The target is L-rhamnose mutarotase, a bacterial enzyme that interconverts the two ring forms of the sugar rhamnose. The binding site combines strand residues, including Arg21 and Leu23, helical residues between Glu75 and Lys95, and an acidic loop from Asp101 to Asp110 that also carries Ile106 and Phe108.

Target sequence, possibly one domain of the protein: MEIRNQESRISNSQEQSMFSRGLCMKLRPGCYAEYKRYHDELWPELAKSMSDNDVSMAIFRHGDRLFLHTAAPSEEHWARSRNVDVLDKWHEVMKALLETDENGEIIFDDLETAFEFGIFKD

The binder is a 123-residue nanobody that meets this site mainly through its third binding loop, CDR3, with help from CDR1 and CDR2.

Starting sequence: QVQLQESGGGLVQAGDSLRLSCAASGRNFRFGAMGWFRQAPGKEREFVAASNGITEYADSVKGRFTISRNNAKNTVYLQMNSLKPEDTAVYYCVALQPLYGRISPGSDDGKYWGQGTQVTVSS

Backbone model:
């Protein structure tokens, strides 16, 4: 096969294309300022891993909820970006700031995609 | 509540093949990664294979086992060929929460586990 999908080239190139994900998390009471500080001063190893793999990420706050959108050129780019030595330590810090379940794991809710356009549709 | 349900285990002879399946259910269950560990009696749980956009295998199973994943069904498979008596173990499905890294030995952070399925390989 000359490319991943010839009809994708005509309309778009999606077959093994853009990875994107939407997630919701909940802050523990009083923790937004510290949560923001950790992200404003993101650990260099995490920042480098994401930039090296072309990961984009935005996190928005409404009340005690945080809404994360992340995107990468492929699921493989995303997976490589998460293979960084300090990530487990980062999540231990985040568990102190975010609501966790009965097993002590951060509660994530998947956000259903309602619409995508532009680079997220490619 | 997240649940992982394995199937496909059993008793086979050396040289045979088996295919394990693991289906995830529960709310918001699009996992970042899925994979397999195994544990023989009296031994530590060991990594077998994982799929997270990149496939990884333990050295002891490379070339014999193949992991695959059906994201639409939130299901992971382990095709086990050329089985040996030393493959005898309880095989556990594992799924990793979003935003976590790779499924690796020695870390339980961010993981959900199935109850296990017995694979017994007789000589």
């Amino acid at each position: 096969m000359e490319i991943r999908n010839q009809e994708s080239r005509i309309s778009n190139s999606q077959e093994q294309s853009m990875f994107s994900r939407g997630l919701c998390m909940k802050l523990r009471p009083g923790c937004y300022a510290e949560y923001k500080r950790y992200h404003d001063e993101l650990w260099p190893e995490l920042a480098k891993s994401m930039s090296d793999n072309d990961v984009s990420m935005a996190i928005f706050r409404h009340g005690d909820r945080l809404f994360l959108h992340t995107a990468a050129p492929s699921e493989e780019h995303w997976a490589r970006s998460r293979n960084v030595d300090v990530l487990d330590k980062w999540h231990e810090v985040m568990k102190a700031l975010l609501e966790t379940d009965e097993n002590g794991e951060i509660i994530f809710d998947d956000l259903e995609t309602a619409f995508e356009f532009g680079i997220f549709k490619d | 509540q997240v649940q992982l349900q394995e199937s496909g285990g059993g008793l086979v002879q050396a040289g045979d093949s088996l295919r394990l399946s693991c289906a995830a259910s529960g709310r918001n269950f699009r996992f970042g990664a899925m994979g397999w560990f195994r544990q023989a009696p009296g031994k530590e749980r060991e990594f077998v294979a994982a799929s997270n956009g990149i496939t990884e295998y333990a050295d002891s199973v490379k070339g014999r086992f193949t992991i695959s994943r059906n994201n639409a069904k939130n299901t992971v498979y382990l095709q086990m060929n050329s089985l040996k008596p030393e493959d005898t173990a309880v095989y556990y499905c594992v799924a990793l929460q979003p935003l976590y890294g790779r499924i690796s030995p020695g870390s339980d952070d961010g993981k959900y586990w199935g109850q296990g399925t017995q694979v017994t390989v007789s000589s």

Residues are numbered sequentially along each chain, not by an antibody scheme. All structures and binding outcomes here are computational predictions, a model's best guesses rather than measured results.

## Variant 1: L96S

L96S replaces a CDR3 leucine that has no steady contact with the target. If this edit is made, binding is likely to be poorer than for the starting design, which we keep.

Ser96 makes no steady contact either, but the interface shifts. The binder's Arg30 loses its backbone hydrogen bonds to target Arg21 and Asp110, and its Ile54 leaves target Ala79. New contacts from binder Phe31 and Tyr100 apparently do not compensate. Leucine may help by supporting the loop from within.

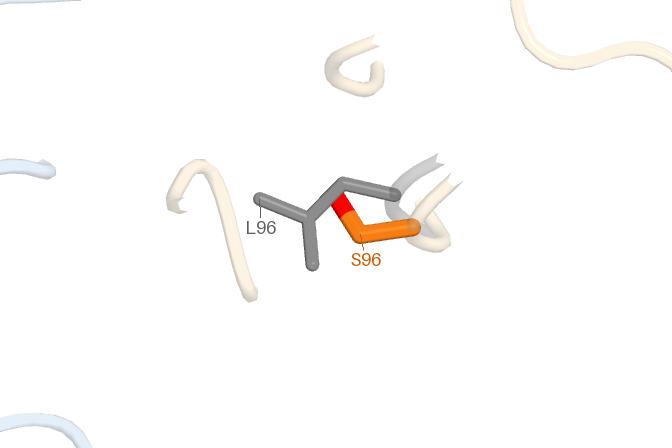
L96S, with no target residue close enough to draw; close-ups show old side chains in gray, new ones in orange and target residues in blue. The close-ups each come from a single predicted structure, whose polar contacts are dashed; the text follows the consensus of the predictions, so the two can differ.

## Variant 2: Q97L/S107N

In CDR3, Gln97 hydrogen-bonds to the backbone of target Ile106 and rests against target Phe108, while Ser107 hydrogen-bonds to target Asp88. Q97L/S107N is predicted to weaken binding greatly and is dropped.

The model finds no reliable placement for this binder, so there are no new contacts to read. Leucine might fit poorly at 97, or asparagine might be too long at 107.

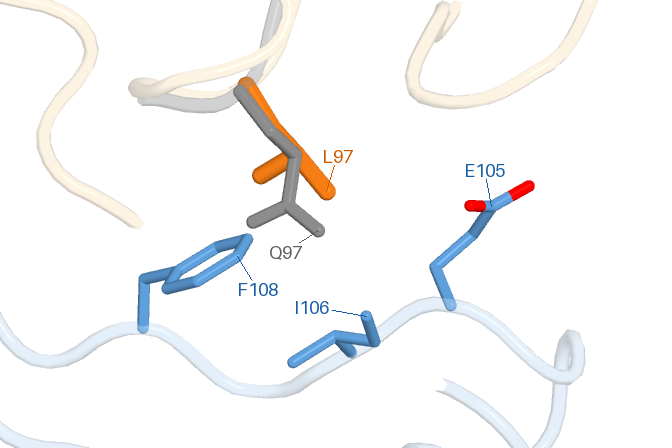
Q97L with target Glu105, Ile106 and Phe108.

## Variant 3: R102Y/Y112W

The binder's Arg102 lies against target Asn83, and its Tyr112 hydrogen-bonds to target Asp101. Our model estimates that R102Y/Y112W sharply diminishes binding, so the starting design stays.

The docking becomes uncertain. One edit trades a flexible positive side chain for a rigid ring, and the other removes a hydroxyl suited to bonding with aspartate. Either could be responsible.

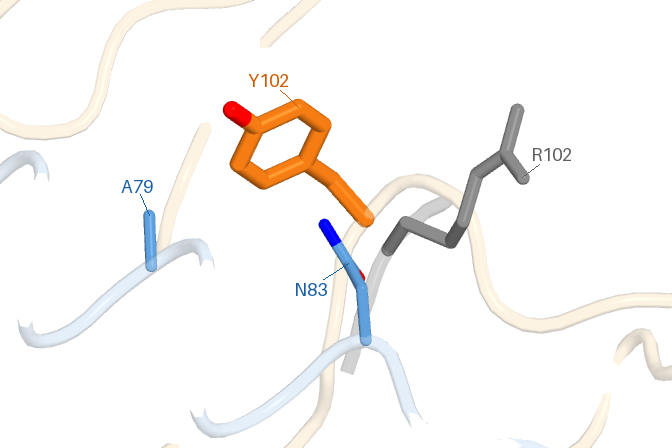
R102Y with target Ala79 and Asn83.

## Variant 4: L99F/Y112F

The binder's Leu99 nestles among target Leu23, Trp78 and Phe108, and its backbone hydrogen-bonds to target Arg82 and His91. Binder Tyr112 bonds to target Asp101. The L99F/Y112F variant is expected to be a far worse binder than the best design so far, and we discard it.

No convincing complex emerges. Both edits look conservative, yet phenylalanine may overfill the pocket at 99, and at 112 it lacks the hydrogen-bonding hydroxyl.

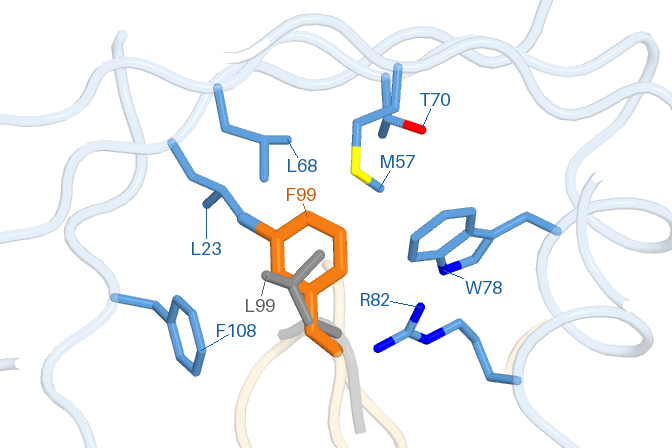
L99F with target residues including Leu23, Trp78, Arg82 and Phe108.

## Variant 5: Q97M/L99V

Both of these CDR3 residues touch target Phe108, with Gln97 also bonding to target Ile106 and Leu99 reaching target Leu23 and Trp78. Our model suggests that Q97M/L99V severely hinders recognition of the target, so neither edit is kept.

The binder's position is unresolved. Valine is shorter than leucine and branches near the backbone, so it may leave the pocket underfilled, though methionine could share the blame.

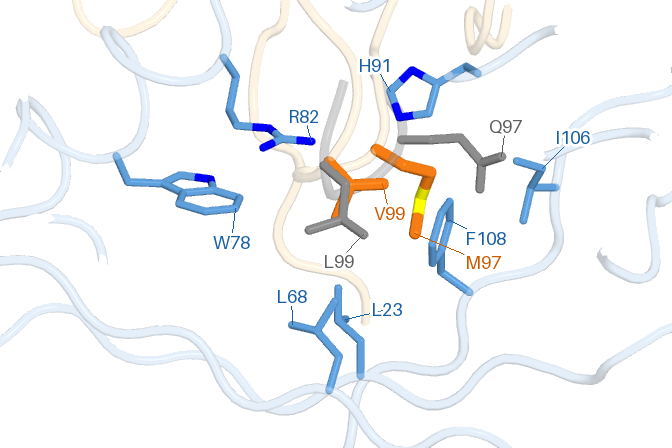
Q97M/L99V with target residues including Leu23, Trp78, Ile106 and Phe108.

## Variant 6: F29I/Y112N

Phe29 in CDR1 only grazes target Asp110, while Tyr112 in CDR3 bonds to target Asp101. If F29I/Y112N is made, binding is likely to be much poorer, and we set it aside.

The model cannot settle on a complex. Asparagine can donate a hydrogen bond but may be too short to replace tyrosine's. Isoleucine's contribution is unknown.

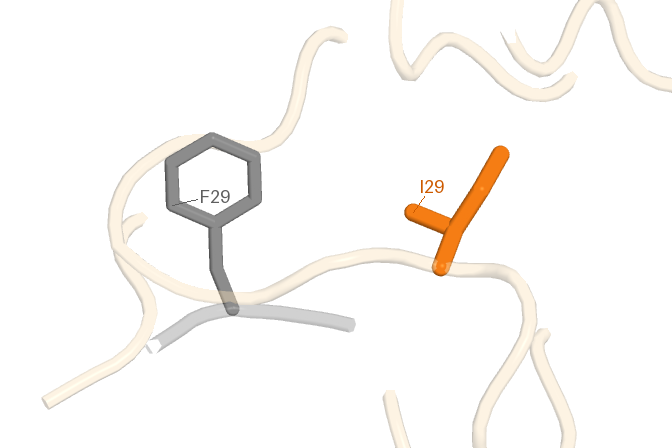
F29I, with the variant laid onto the earlier design's pose and no target residue close enough to draw.

## Variant 7: L99V/R102Y/G110A

In CDR3, Leu99 occupies the hydrophobic pocket, Arg102 touches target Asn83, and the backbone of Gly110 hydrogen-bonds to target Glu105. L99V/R102Y/G110A is predicted to weaken binding drastically and is not carried forward.

There is no trustworthy structure to inspect. Two of these edits have already appeared in variants that fared poorly, and alanine may additionally restrict a backbone shape that glycine allows.

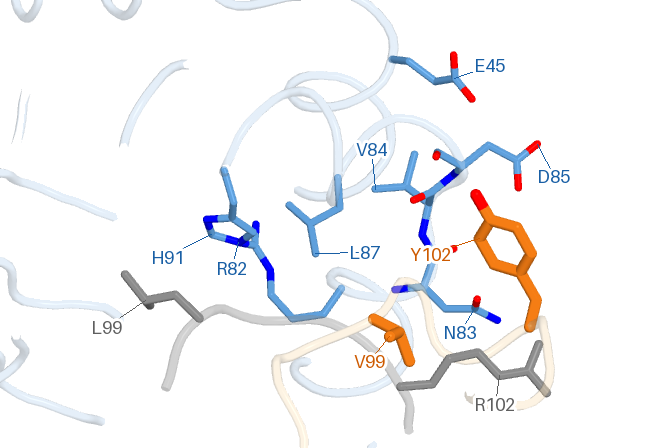
L99V/R102Y, laid onto the earlier design's pose, with target residues including Arg82, Asn83, Leu87 and His91.

## Variant 8: Q97N/R102H

These edits shorten the binder's Gln97, which meets target Ile106 and Phe108, and its Arg102, which meets target Asn83. Our model estimates that Q97N/R102H greatly diminishes binding, leaving the starting design in place.

The binding geometry is unclear. Asparagine may cover Phe108 poorly, and histidine gives up arginine's reach and most of its charge, but the effects cannot be separated.

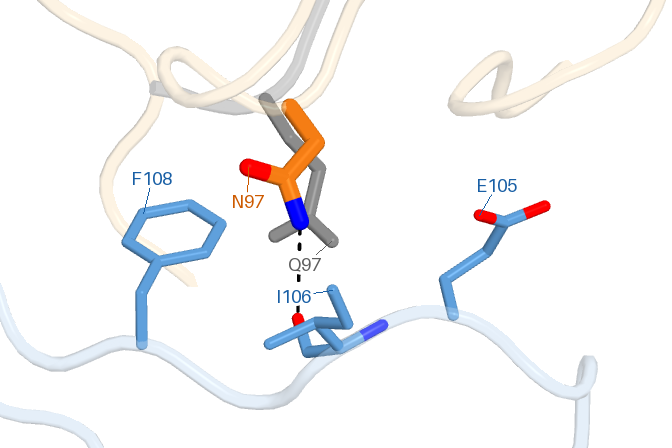
Q97N with target Glu105, Ile106 and Phe108.

## Variant 9: G101L/D109E

The binder's Gly101 brushes target Arg82 and Leu87. Its Asp109 forms a salt bridge with target Lys95 but also sits near the like-charged target Asp88 and Glu105. The G101L/D109E variant is modelled as a much worse binder than the best design so far and is dropped.

The model offers no dependable arrangement. Leucine may crowd a tight part of CDR3, while glutamate retains a negative charge among acidic neighbours.

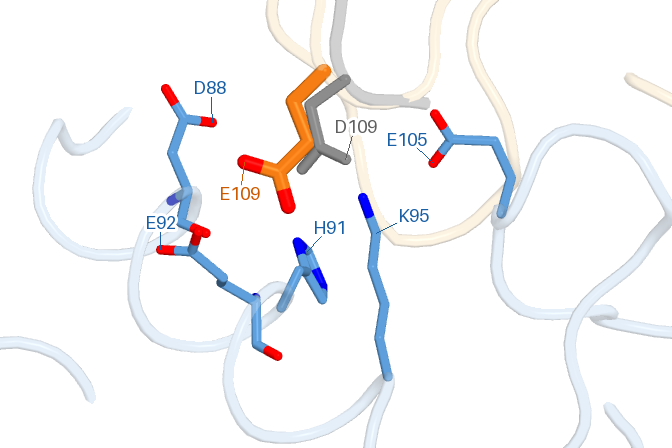
D109E with target Asp88, His91, Glu92, Lys95 and Glu105.

## Variant 10: L99F/D108N

This variant changes the binder's pocket residue, Leu99, and its Asp108, which only skims target Glu105. Our model suggests that L99F/D108N strongly hinders recognition, so we keep the starting design.

The binder again has no reliable placement. Removing a negative charge near a glutamate should be mild, which makes the bulk of Phe99 the likelier cause.

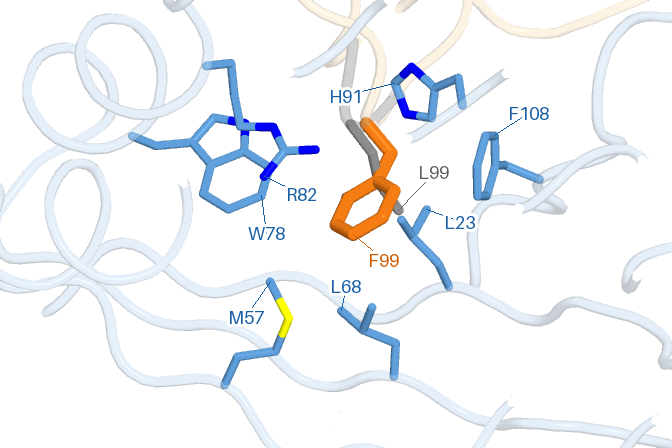
L99F with target residues including Leu23, Trp78, His91 and Phe108.

## Variant 11: E56Y

Glu56 in CDR2 has no steady contact with the target. If E56Y is made, binding is likely to be better, and this becomes the best design so far.

Tyr56 makes only glancing contact with target Asn83, too little to explain the gain. Shedding a negative charge may help against a site rich in acidic residues.

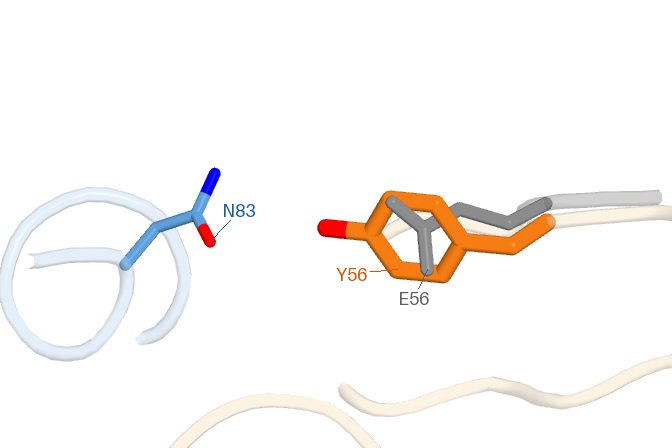
E56Y with target Asn83.

## Variant 12: F29A/D108T

In the E56Y design, binder Phe29 rests on target Asp110, and binder Asp108 has no steady contact. F29A/D108T is predicted to improve binding, and both edits are carried forward.

Ala29 sits against target Phe108, Asp109 and Asp110 and forms a backbone-to-backbone hydrogen bond with Phe108. The neighbouring Arg30 now leans on target Arg21, although binder Asp109 comes near another negative charge, target Glu92. A small side chain plausibly lets CDR1 approach more closely. Thr108 has no steady contact, but the loss of its predecessor's charge could also contribute.

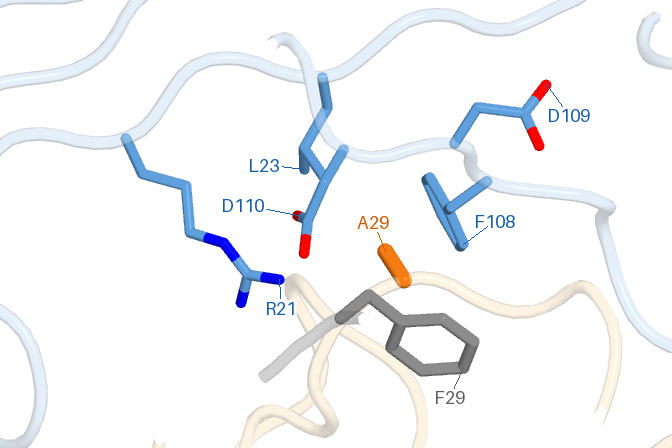
F29A with target Arg21, Leu23, Phe108, Asp109 and Asp110.

## Variant 13: P105G

Pro105 in CDR3 has no steady target contact. Our model estimates that P105G leaves binding about unchanged, so variant 12 remains the best design so far.

Gly105 also stays clear of the target. Binder Arg102 gains a salt bridge with target Asp85, while binder Leu99 loses its backbone hydrogen bond to target His91. These changes may roughly cancel.

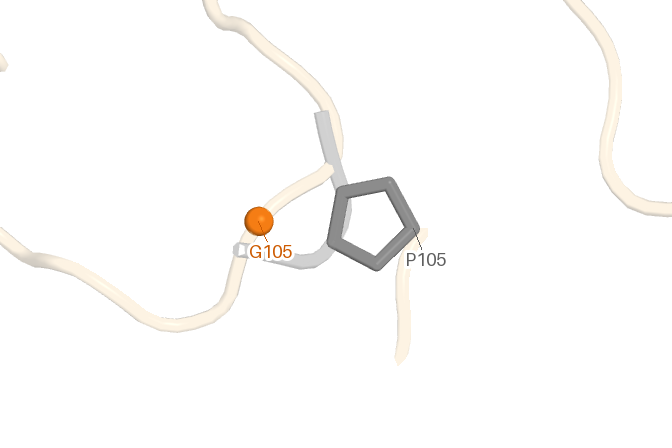
P105G, with the old binder laid onto the new pose and no target residue close enough to draw.

## Variant 14: N52I/P98F/K111R

Asn52 in CDR2 lightly touches target Glu75 and Ala79. In CDR3, Pro98 fits against target Arg21, Leu23 and Phe108, and Lys111 grazes target Glu105. The N52I/P98F/K111R variant is expected to bind far worse than the best design so far and is discarded.

No credible complex is found. P98F is the natural suspect, since it replaces a compact, rigid residue at the centre of the interface with a large ring, but it is not tested alone.

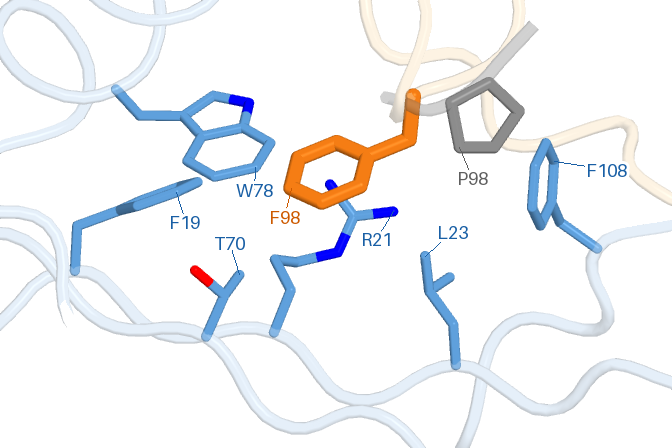
P98F with target residues including Phe19, Arg21, Leu23 and Phe108.

## Variant 15: N28A/Q97P/T108N

Asn28 in CDR1 barely reaches target Phe108. In CDR3, Gln97 touches that same ring and bonds to the target's Ile106 backbone, while Thr108 has no steady contact. Our model suggests that N28A/Q97P/T108N enhances recognition, making this the best design so far.

Pro97 keeps the Phe108 contact without the hydrogen bond, so that bond appears dispensable here. Ala28 and Asn108 make no steady contacts. Elsewhere, binder Arg27 gains a salt bridge with target Asp109, Asn52 settles on target Ala79, and Tyr100 hydrogen-bonds to target Glu105. Binder Asp109 moves away from target Glu92, while Ala29 loses touch with target Asp110. Consecutive prolines at 97 and 98 may hold CDR3 in a suitable shape, though the credit belongs to the edits as a group.

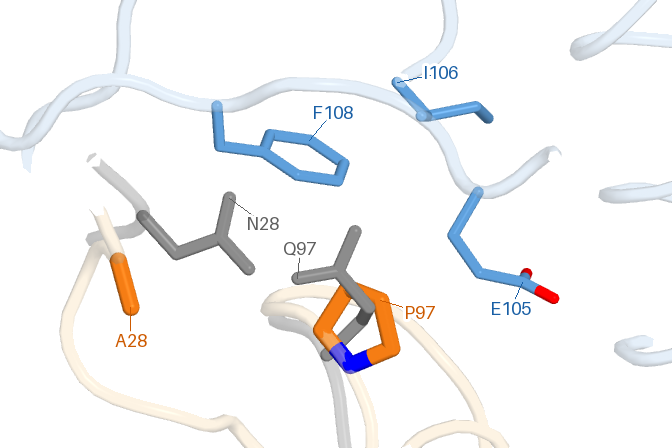
N28A/Q97P with target Glu105, Ile106 and Phe108.

## Variant 16: A28N/A29V/P97G

The binder's Ala28 has no steady contact, its Ala29 lies against target Phe108 and Asp109, and its Pro97 also touches Phe108. If A28N/A29V/P97G is made, binding is likely to be much poorer, so none of these edits is kept.

Gly97 has no steady contact. Val29 touches target Phe108 and Asp110, and Asn28 just reaches Asp110. Binder Arg27 switches its salt bridge from target Asp109 to Asp101, and binder Tyr100 loses a hydrogen bond to the target's Ile106 backbone. Binder Gly110 regains its bond to target Glu105, but binder Asp109 again approaches target Glu92. Glycine probably costs both packing and rigidity, and valine may displace CDR1.

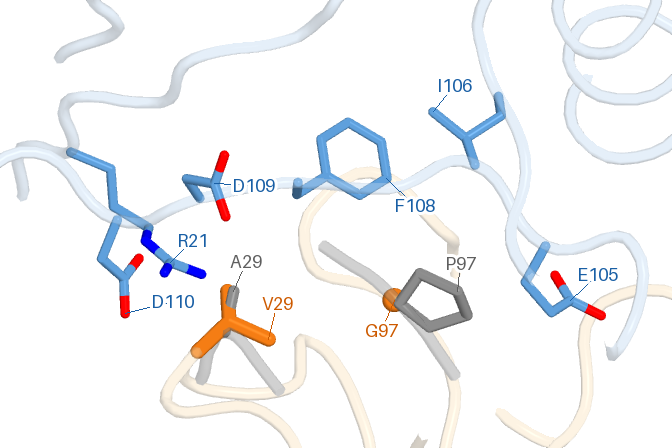
A29V/P97G with target residues including Arg21, Ile106, Phe108, Asp109 and Asp110.

## What this target wants

The best design overall is variant 15, which differs from the start by N28A/F29A/E56Y/Q97P/D108N. It is predicted to bind far better than the starting design, and the model is confident in its interface.

Final sequence: QVQLQESGGGLVQAGDSLRLSCAASGRAARFGAMGWFRQAPGKEREFVAASNGITYYADSVKGRFTISRNNAKNTVYLQMNSLKPEDTAVYYCVALPPLYGRISPGSNDGKYWGQGTQVTVSS

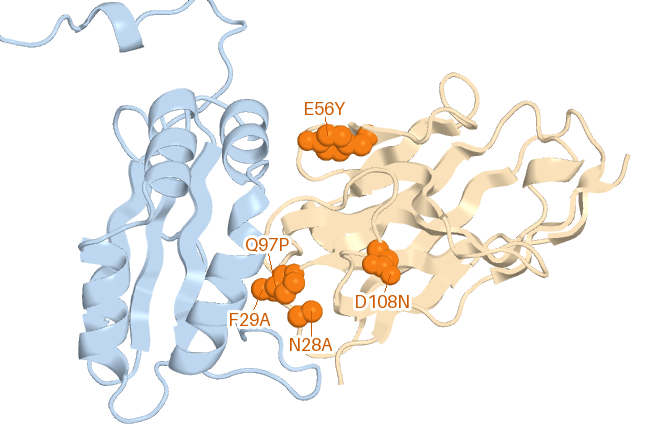
The final complex, with the target in pale blue, the binder in pale orange and side chains that differ from the start as orange spheres.

The predictions favor a compact hydrophobic core in CDR3. Binder Pro97, Pro98 and Leu99 gather around target Phe108, with the leucine also reaching target Leu23 and Trp78 and bonding through its backbone to Arg82 and His91. In CDR1, a small alanine at 29 meets Phe108 too, while Ile54 in CDR2 covers target Glu76, Ala79 and Arg80.

Around this core, they favor long side chains that donate hydrogen bonds or carry positive charge. Binder Tyr100 bonds to target Glu105 and Ile106, Tyr112 to Asp101, and Arg102 to Asn83. Binder Arg27 pairs with target Asp109, and the backbone of Arg30 bonds to target Arg21 and Asp110. Neutral residues replace acidic ones at binder positions 56 and 108.

The predictions argue against serine at 96, even though that position makes no steady contact. They also discourage glycine at 97, bulk at 98 or 101, a larger or smaller residue at 99, and replacing Arg102 or Tyr112, although each of these warnings comes from variants with several edits.